Mutational trials on a nanobody designed against UPF0235 protein D0433_08540

The target was the bacterial UPF0235 protein D0433_08540.

Target sequence: MSGKYIAVYVHPRARQRRIALRGENRYEVWVPEAPADGAANKAVQRLLAEALTVAPSRLALIRGHTSRKKVFQLMSA

Starting nanobody sequence: QVQLQESGGGLVQPGGSLRLSCSASGSIASINRLGWYRQALGKQRELVANILKSGIEIYIDSVKGRFTISRDNAKNMVYLQMNSLKPEDTAVYFCNAARRGPGPWGGTDNYWGQGTQVTVSS

A model of the two together, with the target as the first chain:
């Protein structure tokens, strides 16, 4: 996989759970969870992990904890 | 180990439809990500669509709304319904199965079919 970093644009409070691939390391994600309490961040991590077929623990949110524009780092197994 | 074989390609006019099939030699029920990729002449292979074990479908923008990926675990089949075909969809289409790996561009435990040609021309 080129690059360790994955850019994600997030739509919280969405009507349905969705993920779209916008580029090699770029995703757009829709989750029903609200942005409060980190619920949306956890939902995004889980959905991204499923799309990448990796354990959620391999994805660390490193930028954008309170922003719709997030960056995850894919950790070594 | 899973062996994959594509079928259903062919020549079709713009606006037409094709249904691609991918037969697997073993159970696909446990496969985390199934997909269709395509390679046009002189270009690199690109993702078309994935279907995850959870049932979530992922499409590239150029095919969204026109193509539909599906799976039949009982028959060990993966399908790609291709509607409103355009000349730009001309390519060899490959079926892919991935048990794990870092996304649609790579990983380990990937299995590929031999490909089926789709040609969209008047």
């Amino acid at each position: 996989m080129s690059g360790k970093y994955i850019a994600v644009y997030v739509h919280p409070r969405a009507r349905q759970r969705r993920i779209a691939l916008r580029g090699e390391n770029r995703y757009e994600v829709w989750v029903p969870e609200a942005p409060a309490d980190g619920a949306a961040n956890k939902a995004v991590q889980r959905l991204l992990a499923e799309a990448l077929t990796v354990a959620p623990s391999r994805l660390a949110l490193i930028r954008g904890h309170t922003s719709r524009k997030k960056v995850f780092q894919l950790m070594s197994a | 180990q899973v062996q994959l074989q594509e079928s259903g390609g062919g020549l079709v006019q713009p606006g037409g439809s094709l249904r691609l099939s991918c037969s697997a030699s073993g159970s696909i029920a446990s496969i985390n990500r199934l997909g269709w990729y395509r390679q046009a002449l002189g270009k690199q292979r690109e993702l078309v669509a994935n279907i995850l074990k959870s049932g979530i479908e992922i499409y590239i923008d150029s095919v969204k709304g026109r193509f539909t990926i599906s799976r039949d675990n009982a028959k060990n089949m993966v399908y790609l319904q291709m509607n409103s075909l355009k000349p730009e969809d001309t390519a060899v289409y490959f079926c892919n199965a991935a048990r794990r790996g870092p996304g649609p561009w790579g990983g380990t435990d990937n299995y590929w079919g031999q490909g089926t040609q789709v040609t969209v021309s008047s």

All structures, and all judgments of whether a mutation strengthened, weakened or maintained binding, were computed rather than measured.

The first trial changed the binder's glycine 103 to serine, in CDR3 (numbering runs sequentially along each chain), and the calculation showed no clear preference. The starting design could not be placed reliably on the target, and the new serine found no consistent partner there. The mutation was set aside.

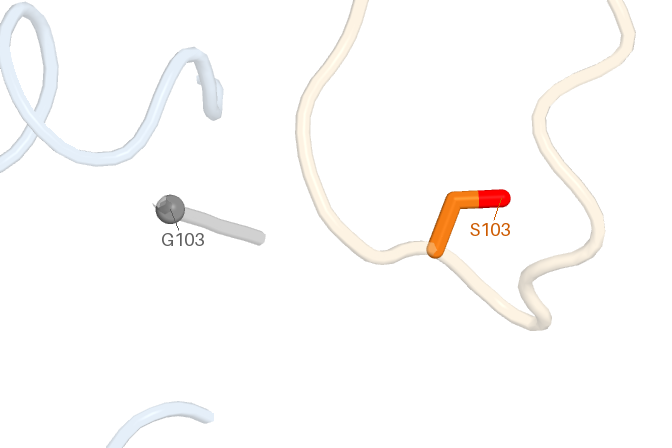
Glycine 103 to serine is shown in overlay, old in gray and new in orange, with no target residue (blue in the close-ups) near enough to draw. Dashes in these pictures mark polar contacts in a single prediction; the description keeps to bonds found in a majority of the models.

Changing arginine 33 to histidine, in CDR1, was disfavored. A long, positively charged side chain gave way to a shorter, mostly neutral ring, but neither design had a dependable binding mode from which to explain the result.

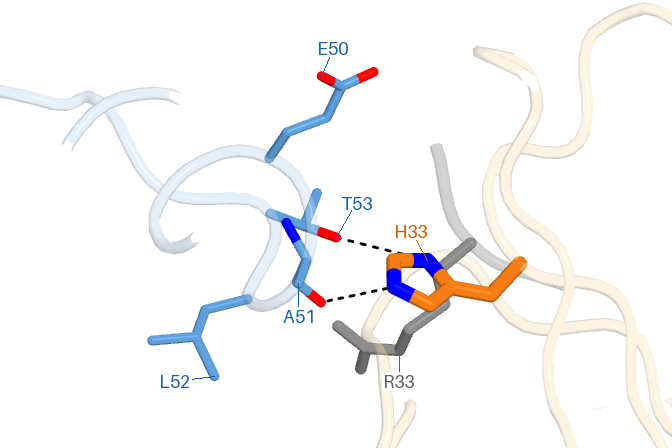
Arginine 33 to histidine is shown with target Glu50, Ala51, Leu52 and Thr53.

The mutation of proline 102 to tryptophan, in CDR3, was also disfavored relative to the start. A large aromatic ring offers ample surface for burial, yet the binder's placement remained uncertain.

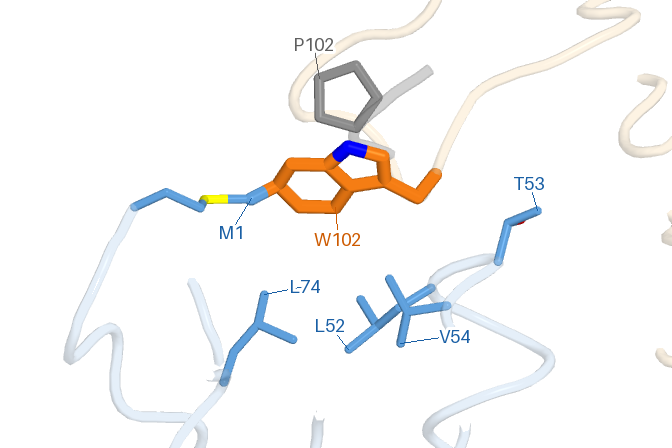
Proline 102 to tryptophan is overlaid beside target Met1, Leu52, Thr53, Val54 and Leu74.

In CDR2, serine 54 to leucine was disfavored as well. Exchanging a small hydroxyl side chain for a hydrophobic one produced no well-defined complex, and the starting sequence remained the best design so far.

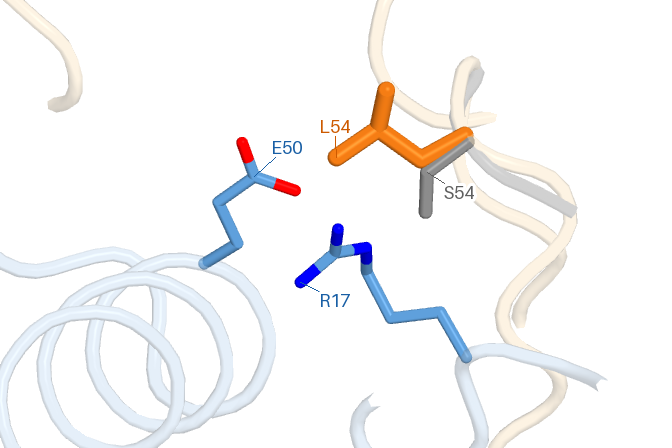
Serine 54 to leucine is overlaid beside target Arg17 and Glu50.

The fifth trial combined proline 104 to aspartate with threonine 108 to alanine, both in CDR3, and the calculation strongly favored the pair. The binder now took up a definite position. Its Asp104 lay against target Ala55 and hydrogen-bonded to target Ser57, while its Ala108 rested on target Thr53. Removing a rigid proline and a branched threonine may have let the loop follow this stretch of the target, although the two contributions could not be separated. Both mutations were carried forward.

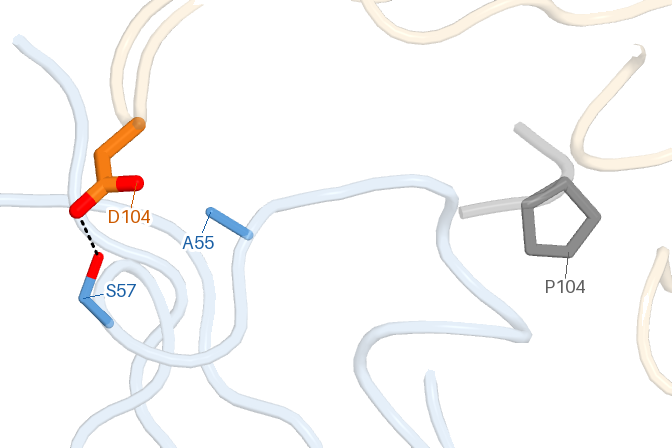
Proline 104 to aspartate is overlaid beside target Ala55 and Ser57.

On this new background, lysine 53 to arginine, in CDR2, left predicted binding about the same. Both positive side chains only grazed target Glu50, so neither appeared to make much use of its opposite charge. Lysine was retained.

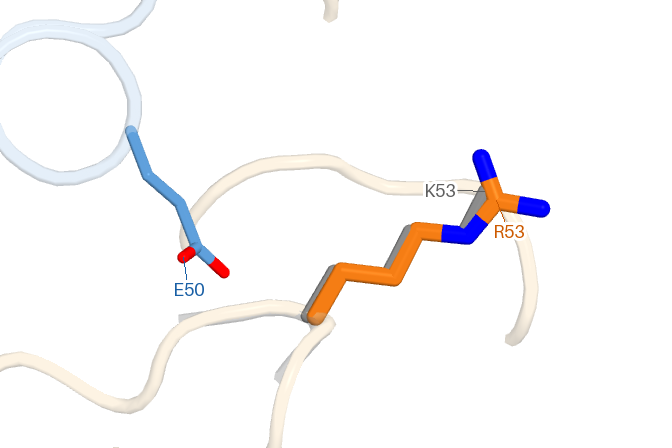
Lysine 53 to arginine is shown with target Glu50.

Tyrosine 59 to aspartate, in CDR2, was tried with arginine 100 to aspartate, in CDR3, and the combination was disfavored. Where the tyrosine had only brushed target Leu21, Asp59 formed a salt bridge with target Arg18, made backbone hydrogen bonds with Ile19 and Leu21, and touched Ala20. Binder Ile60 also met target Leu21, and binder Lys64 no longer lay near the like charge of target Arg18. The losses came in CDR3. Arg100 had rested along target Thr53, Val54 and Ala55, which the short aspartate scarcely reached, and binder Trp105 and Ala108 lost contact with target Met75 and Thr53, respectively. These losses plausibly outweighed the gains around CDR2, and neither mutation was kept.

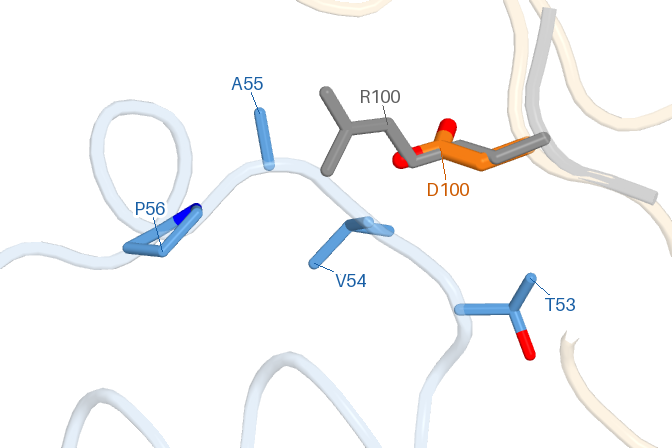
Arginine 100 to aspartate is shown with target Thr53, Val54, Ala55 and Pro56.

Arginine 100 to glycine together with tryptophan 105 to methionine, both in CDR3, was strongly disfavored. In the best design so far, the arginine covered target Thr53 through Ala55, and the tryptophan lay against target Arg58, Met75, Ser76 and Ala77. The variant could no longer be placed reliably. The loss of so much side-chain surface was a likely cause, though either mutation could have been chiefly responsible.

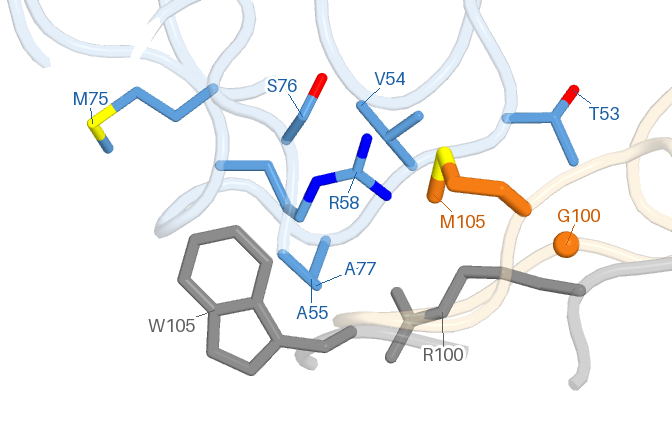
Arginine 100 to glycine and tryptophan 105 to methionine are overlaid beside target Thr53 through Ala55, Arg58 and Met75 through Ala77.

The next trial changed lysine 53 to proline, which the calculation disfavored. Proline made closer contact with target Glu50 than lysine had, binder Ile56 reached target Leu47, and binder Arg100 gained a hydrogen bond to the backbone of target Val54. However, binder Ile58 lost its contact with target Ala51. The contacts alone did not explain the outcome, and proline's constraint on the CDR2 backbone may have carried a cost.

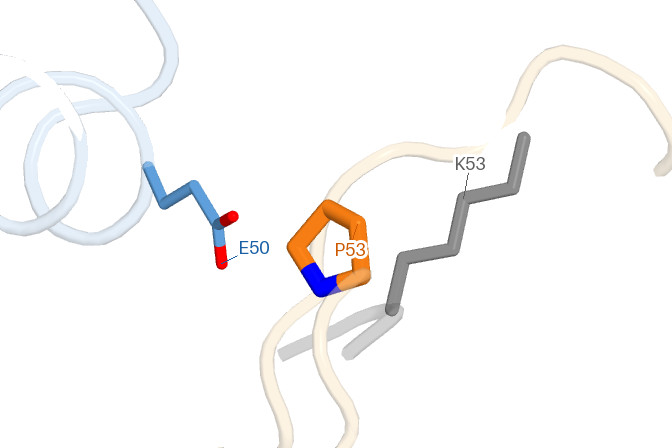
Lysine 53 to proline is shown with target Glu50.

Aspartate 109 to glutamate, in CDR3, was favored and became part of the best design so far. Neither acid touched the target consistently, but the backbone of binder Gly106 gained a hydrogen bond to target Arg58. Lengthening the side chain at constant charge may therefore have acted indirectly, through the shape of the loop.

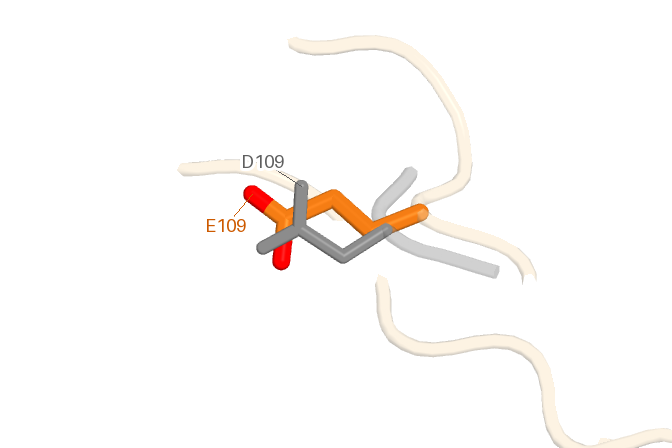
Aspartate 109 to glutamate is shown with no target residue near enough to draw.

Glycine 101 to alanine, in the same loop, made no appreciable difference to the calculation and was not kept. Neither residue had a steady partner on the target. Binder Arg100 gained a hydrogen bond to the backbone of target Val54, while binder Asp104 lost its interactions with target Ala55 and Ser57, changes that may have offset each other.

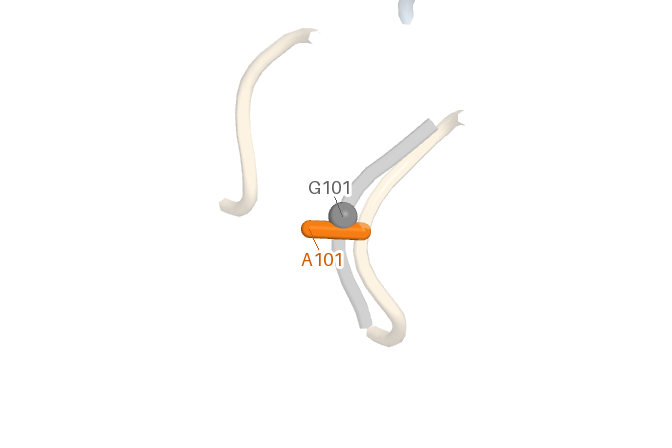
Glycine 101 to alanine is shown with no target residue within drawing range.

With tyrosine 59 to isoleucine, in CDR2, the calculation favored the variant, and it was carried forward. The tyrosine's marginal contact with target Leu21 disappeared, the isoleucine found no lasting partner, and binder Asp104 drew back from target Ala55. These contacts offered no explanation for the predicted gain.

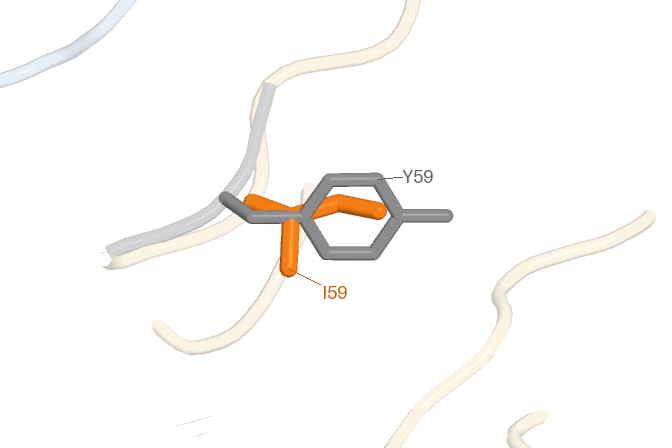
Tyrosine 59 to isoleucine is shown with no target residue close enough to include.

Arginine 33 to aspartate, in CDR1, was heavily disfavored. The arginine had hydrogen-bonded to target Thr53 and to the backbone of target Ala51, and without it the binder had no well-defined position. Aspartate is much shorter, and its charged side chain cannot donate a hydrogen bond to a backbone carbonyl. Together with the earlier histidine trial, this suggested that the position needed arginine's reach and donor groups.

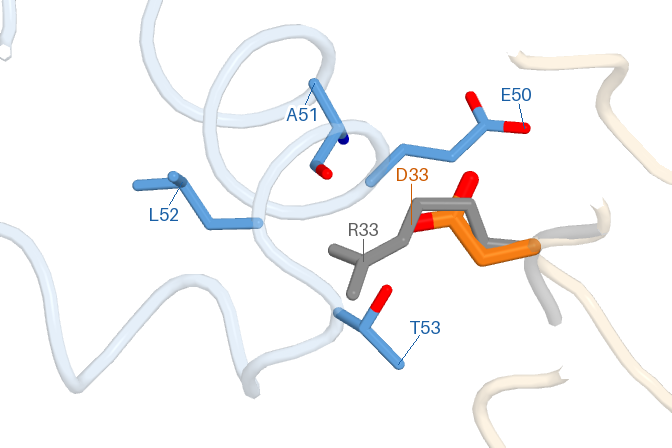
Arginine 33 to aspartate is overlaid beside target Glu50, Ala51, Leu52 and Thr53.

Changing aspartate 104 to histidine was neither favored nor disfavored. By this stage the aspartate only skimmed target Ala55, Ser57 and Arg58. Histidine hydrogen-bonded to Ser57 and lay against both Ser57 and Arg58, but the closer contact brought no clear gain in predicted binding, and it was not adopted.

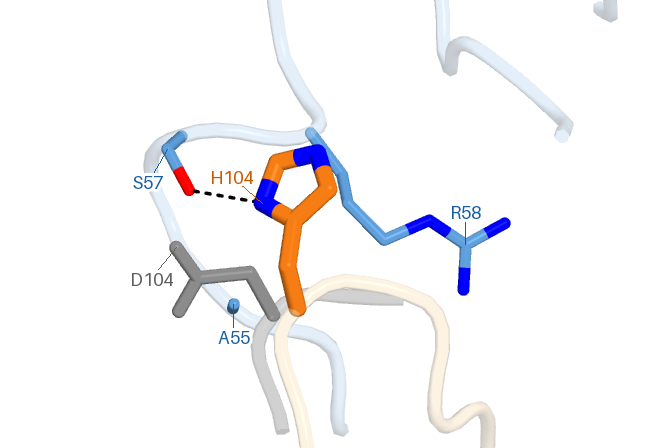
Aspartate 104 to histidine is shown with target Ala55, Ser57 and Arg58.

In CDR2, isoleucine 56 to lysine was strongly disfavored by the calculation. The isoleucine had rested against target Arg17, whereas the variant gave no reliable complex. An arginine can accommodate a hydrophobic neighbor along its aliphatic stem, but a lysine there would probably be repelled, especially with target Arg18 next in the chain.

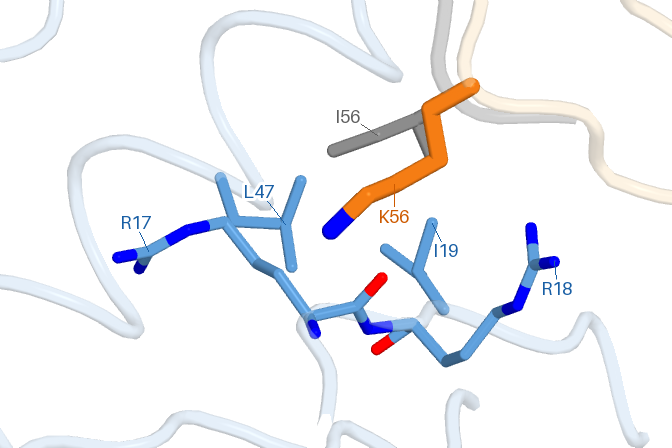
Isoleucine 56 to lysine is overlaid beside target Arg17, Arg18, Ile19 and Leu47.

Aspartate 104 to leucine was favored, and the variant became the best design so far. In place of the aspartate's glancing contacts, leucine settled against target Ser57 and hydrogen-bonded to it through its own backbone. New backbone-to-backbone hydrogen bonds joined binder Gly106 to target Ala55 and binder Ala108 to target Thr53, and binder Arg33 gained a bond to the backbone of target Leu52. Since histidine had also engaged Ser57 without benefit, the advantage probably lay in this wider pairing of loop and target.

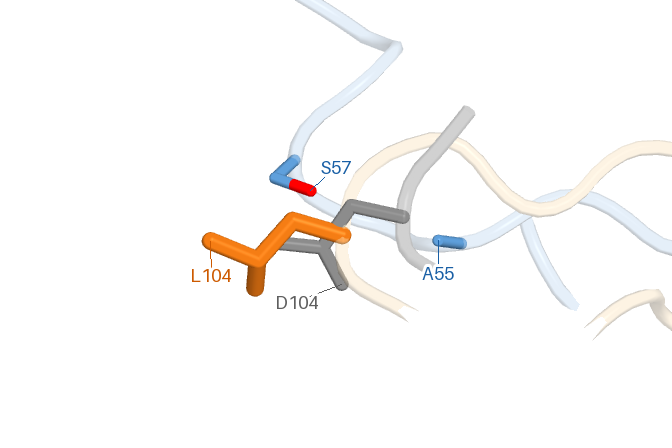
Aspartate 104 to leucine is shown with target Ala55 and Ser57.

At the base of CDR3, alanine 98 to threonine was disfavored. Both residues touched target Thr53, but several recently gained interactions were lost: the bond from binder Arg33 to target Leu52, the close fit of binder Leu104 against target Ser57, and the bond from binder Gly106 to target Ala55. The larger, branched side chain may have held the two surfaces slightly apart.

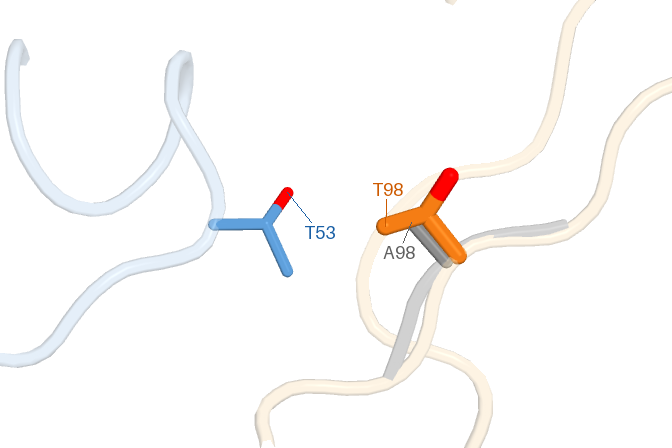
Alanine 98 to threonine is shown with target Thr53.

Leucine 52 to lysine, in CDR2, was paired with glycine 106 to methionine, in CDR3, and the calculation strongly disfavored the result. The binder's leucine had lain against target Glu50 and Ala51, and its glycine had paired with the backbone of target Ala55. The variant had no dependable binding mode. A charge introduced at a close contact, a side chain added where the backbones met, or both could have been responsible.

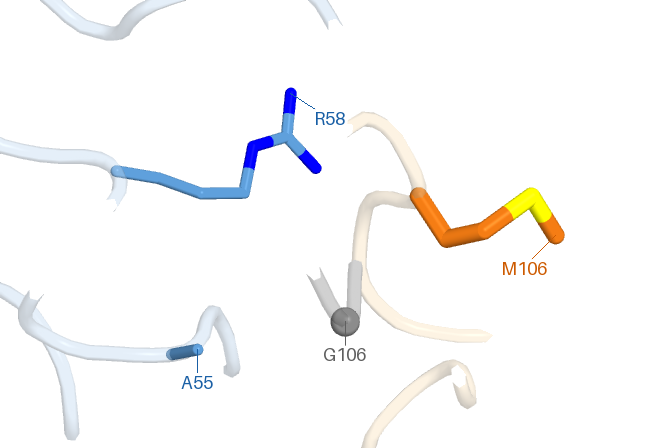
Glycine 106 to methionine is overlaid beside target Ala55 and Arg58.

The best design overall came from the sixteenth trial. Relative to the start, it carried tyrosine 59 to isoleucine, proline 104 to leucine, threonine 108 to alanine and aspartate 109 to glutamate. The calculation strongly favored it over the starting nanobody and modelled its interface with confidence.

Final nanobody sequence: QVQLQESGGGLVQPGGSLRLSCSASGSIASINRLGWYRQALGKQRELVANILKSGIEIIIDSVKGRFTISRDNAKNMVYLQMNSLKPEDTAVYFCNAARRGPGLWGGAENYWGQGTQVTVSS

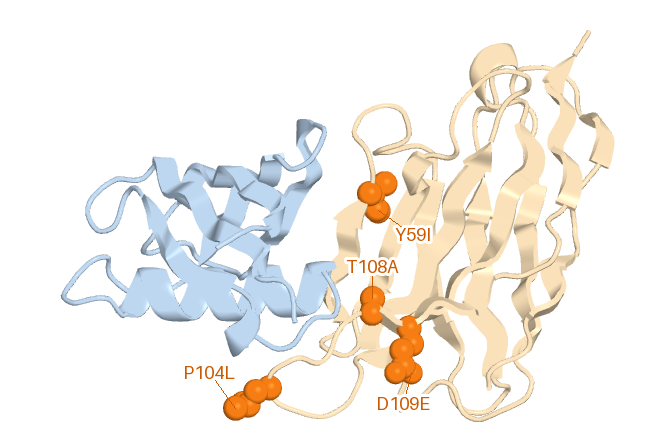
The whole final complex is shown with the target in pale blue, the binder in pale orange and the side chains that differ from the start as orange spheres.

Taken together, the predictions favored a binder that closely followed the target from Glu50 to Arg58, with many of its hydrogen bonds made to the backbone. In CDR3 this meant small residues at the points of close approach, namely Ala98, Gly106 and Ala108, and a leucine at position 104 against target Ser57. Large side chains supplied breadth, with binder Arg100 along target Thr53 through Ala55 and binder Trp105 against target Arg58 and Met75 through Ala77. Positions 100, 105, 106 and 108 were changed only in paired mutations, so their individual preferences remained inferences. Binder Ile59 and Glu109 were favored without any steady contact of their own.

Outside CDR3, the predictions favored a long hydrogen-bond donor, Arg33, directed at target Ala51 through Thr53, and a hydrophobic Ile56 beside target Arg17. In the final model, binder Leu52, Ile58 and framework Leu47 added nonpolar contacts, binder Ser54 hydrogen-bonded to target Glu50, and framework Asp61 formed a salt bridge with target Arg22. The changes to avoid in the binder were a shorter or acidic residue at 33, proline at 53, leucine at 54, a positive charge at 56, added bulk at 98 and tryptophan at 102. New contacts elsewhere did not improve predicted binding when they came at the expense of the fit of CDR3.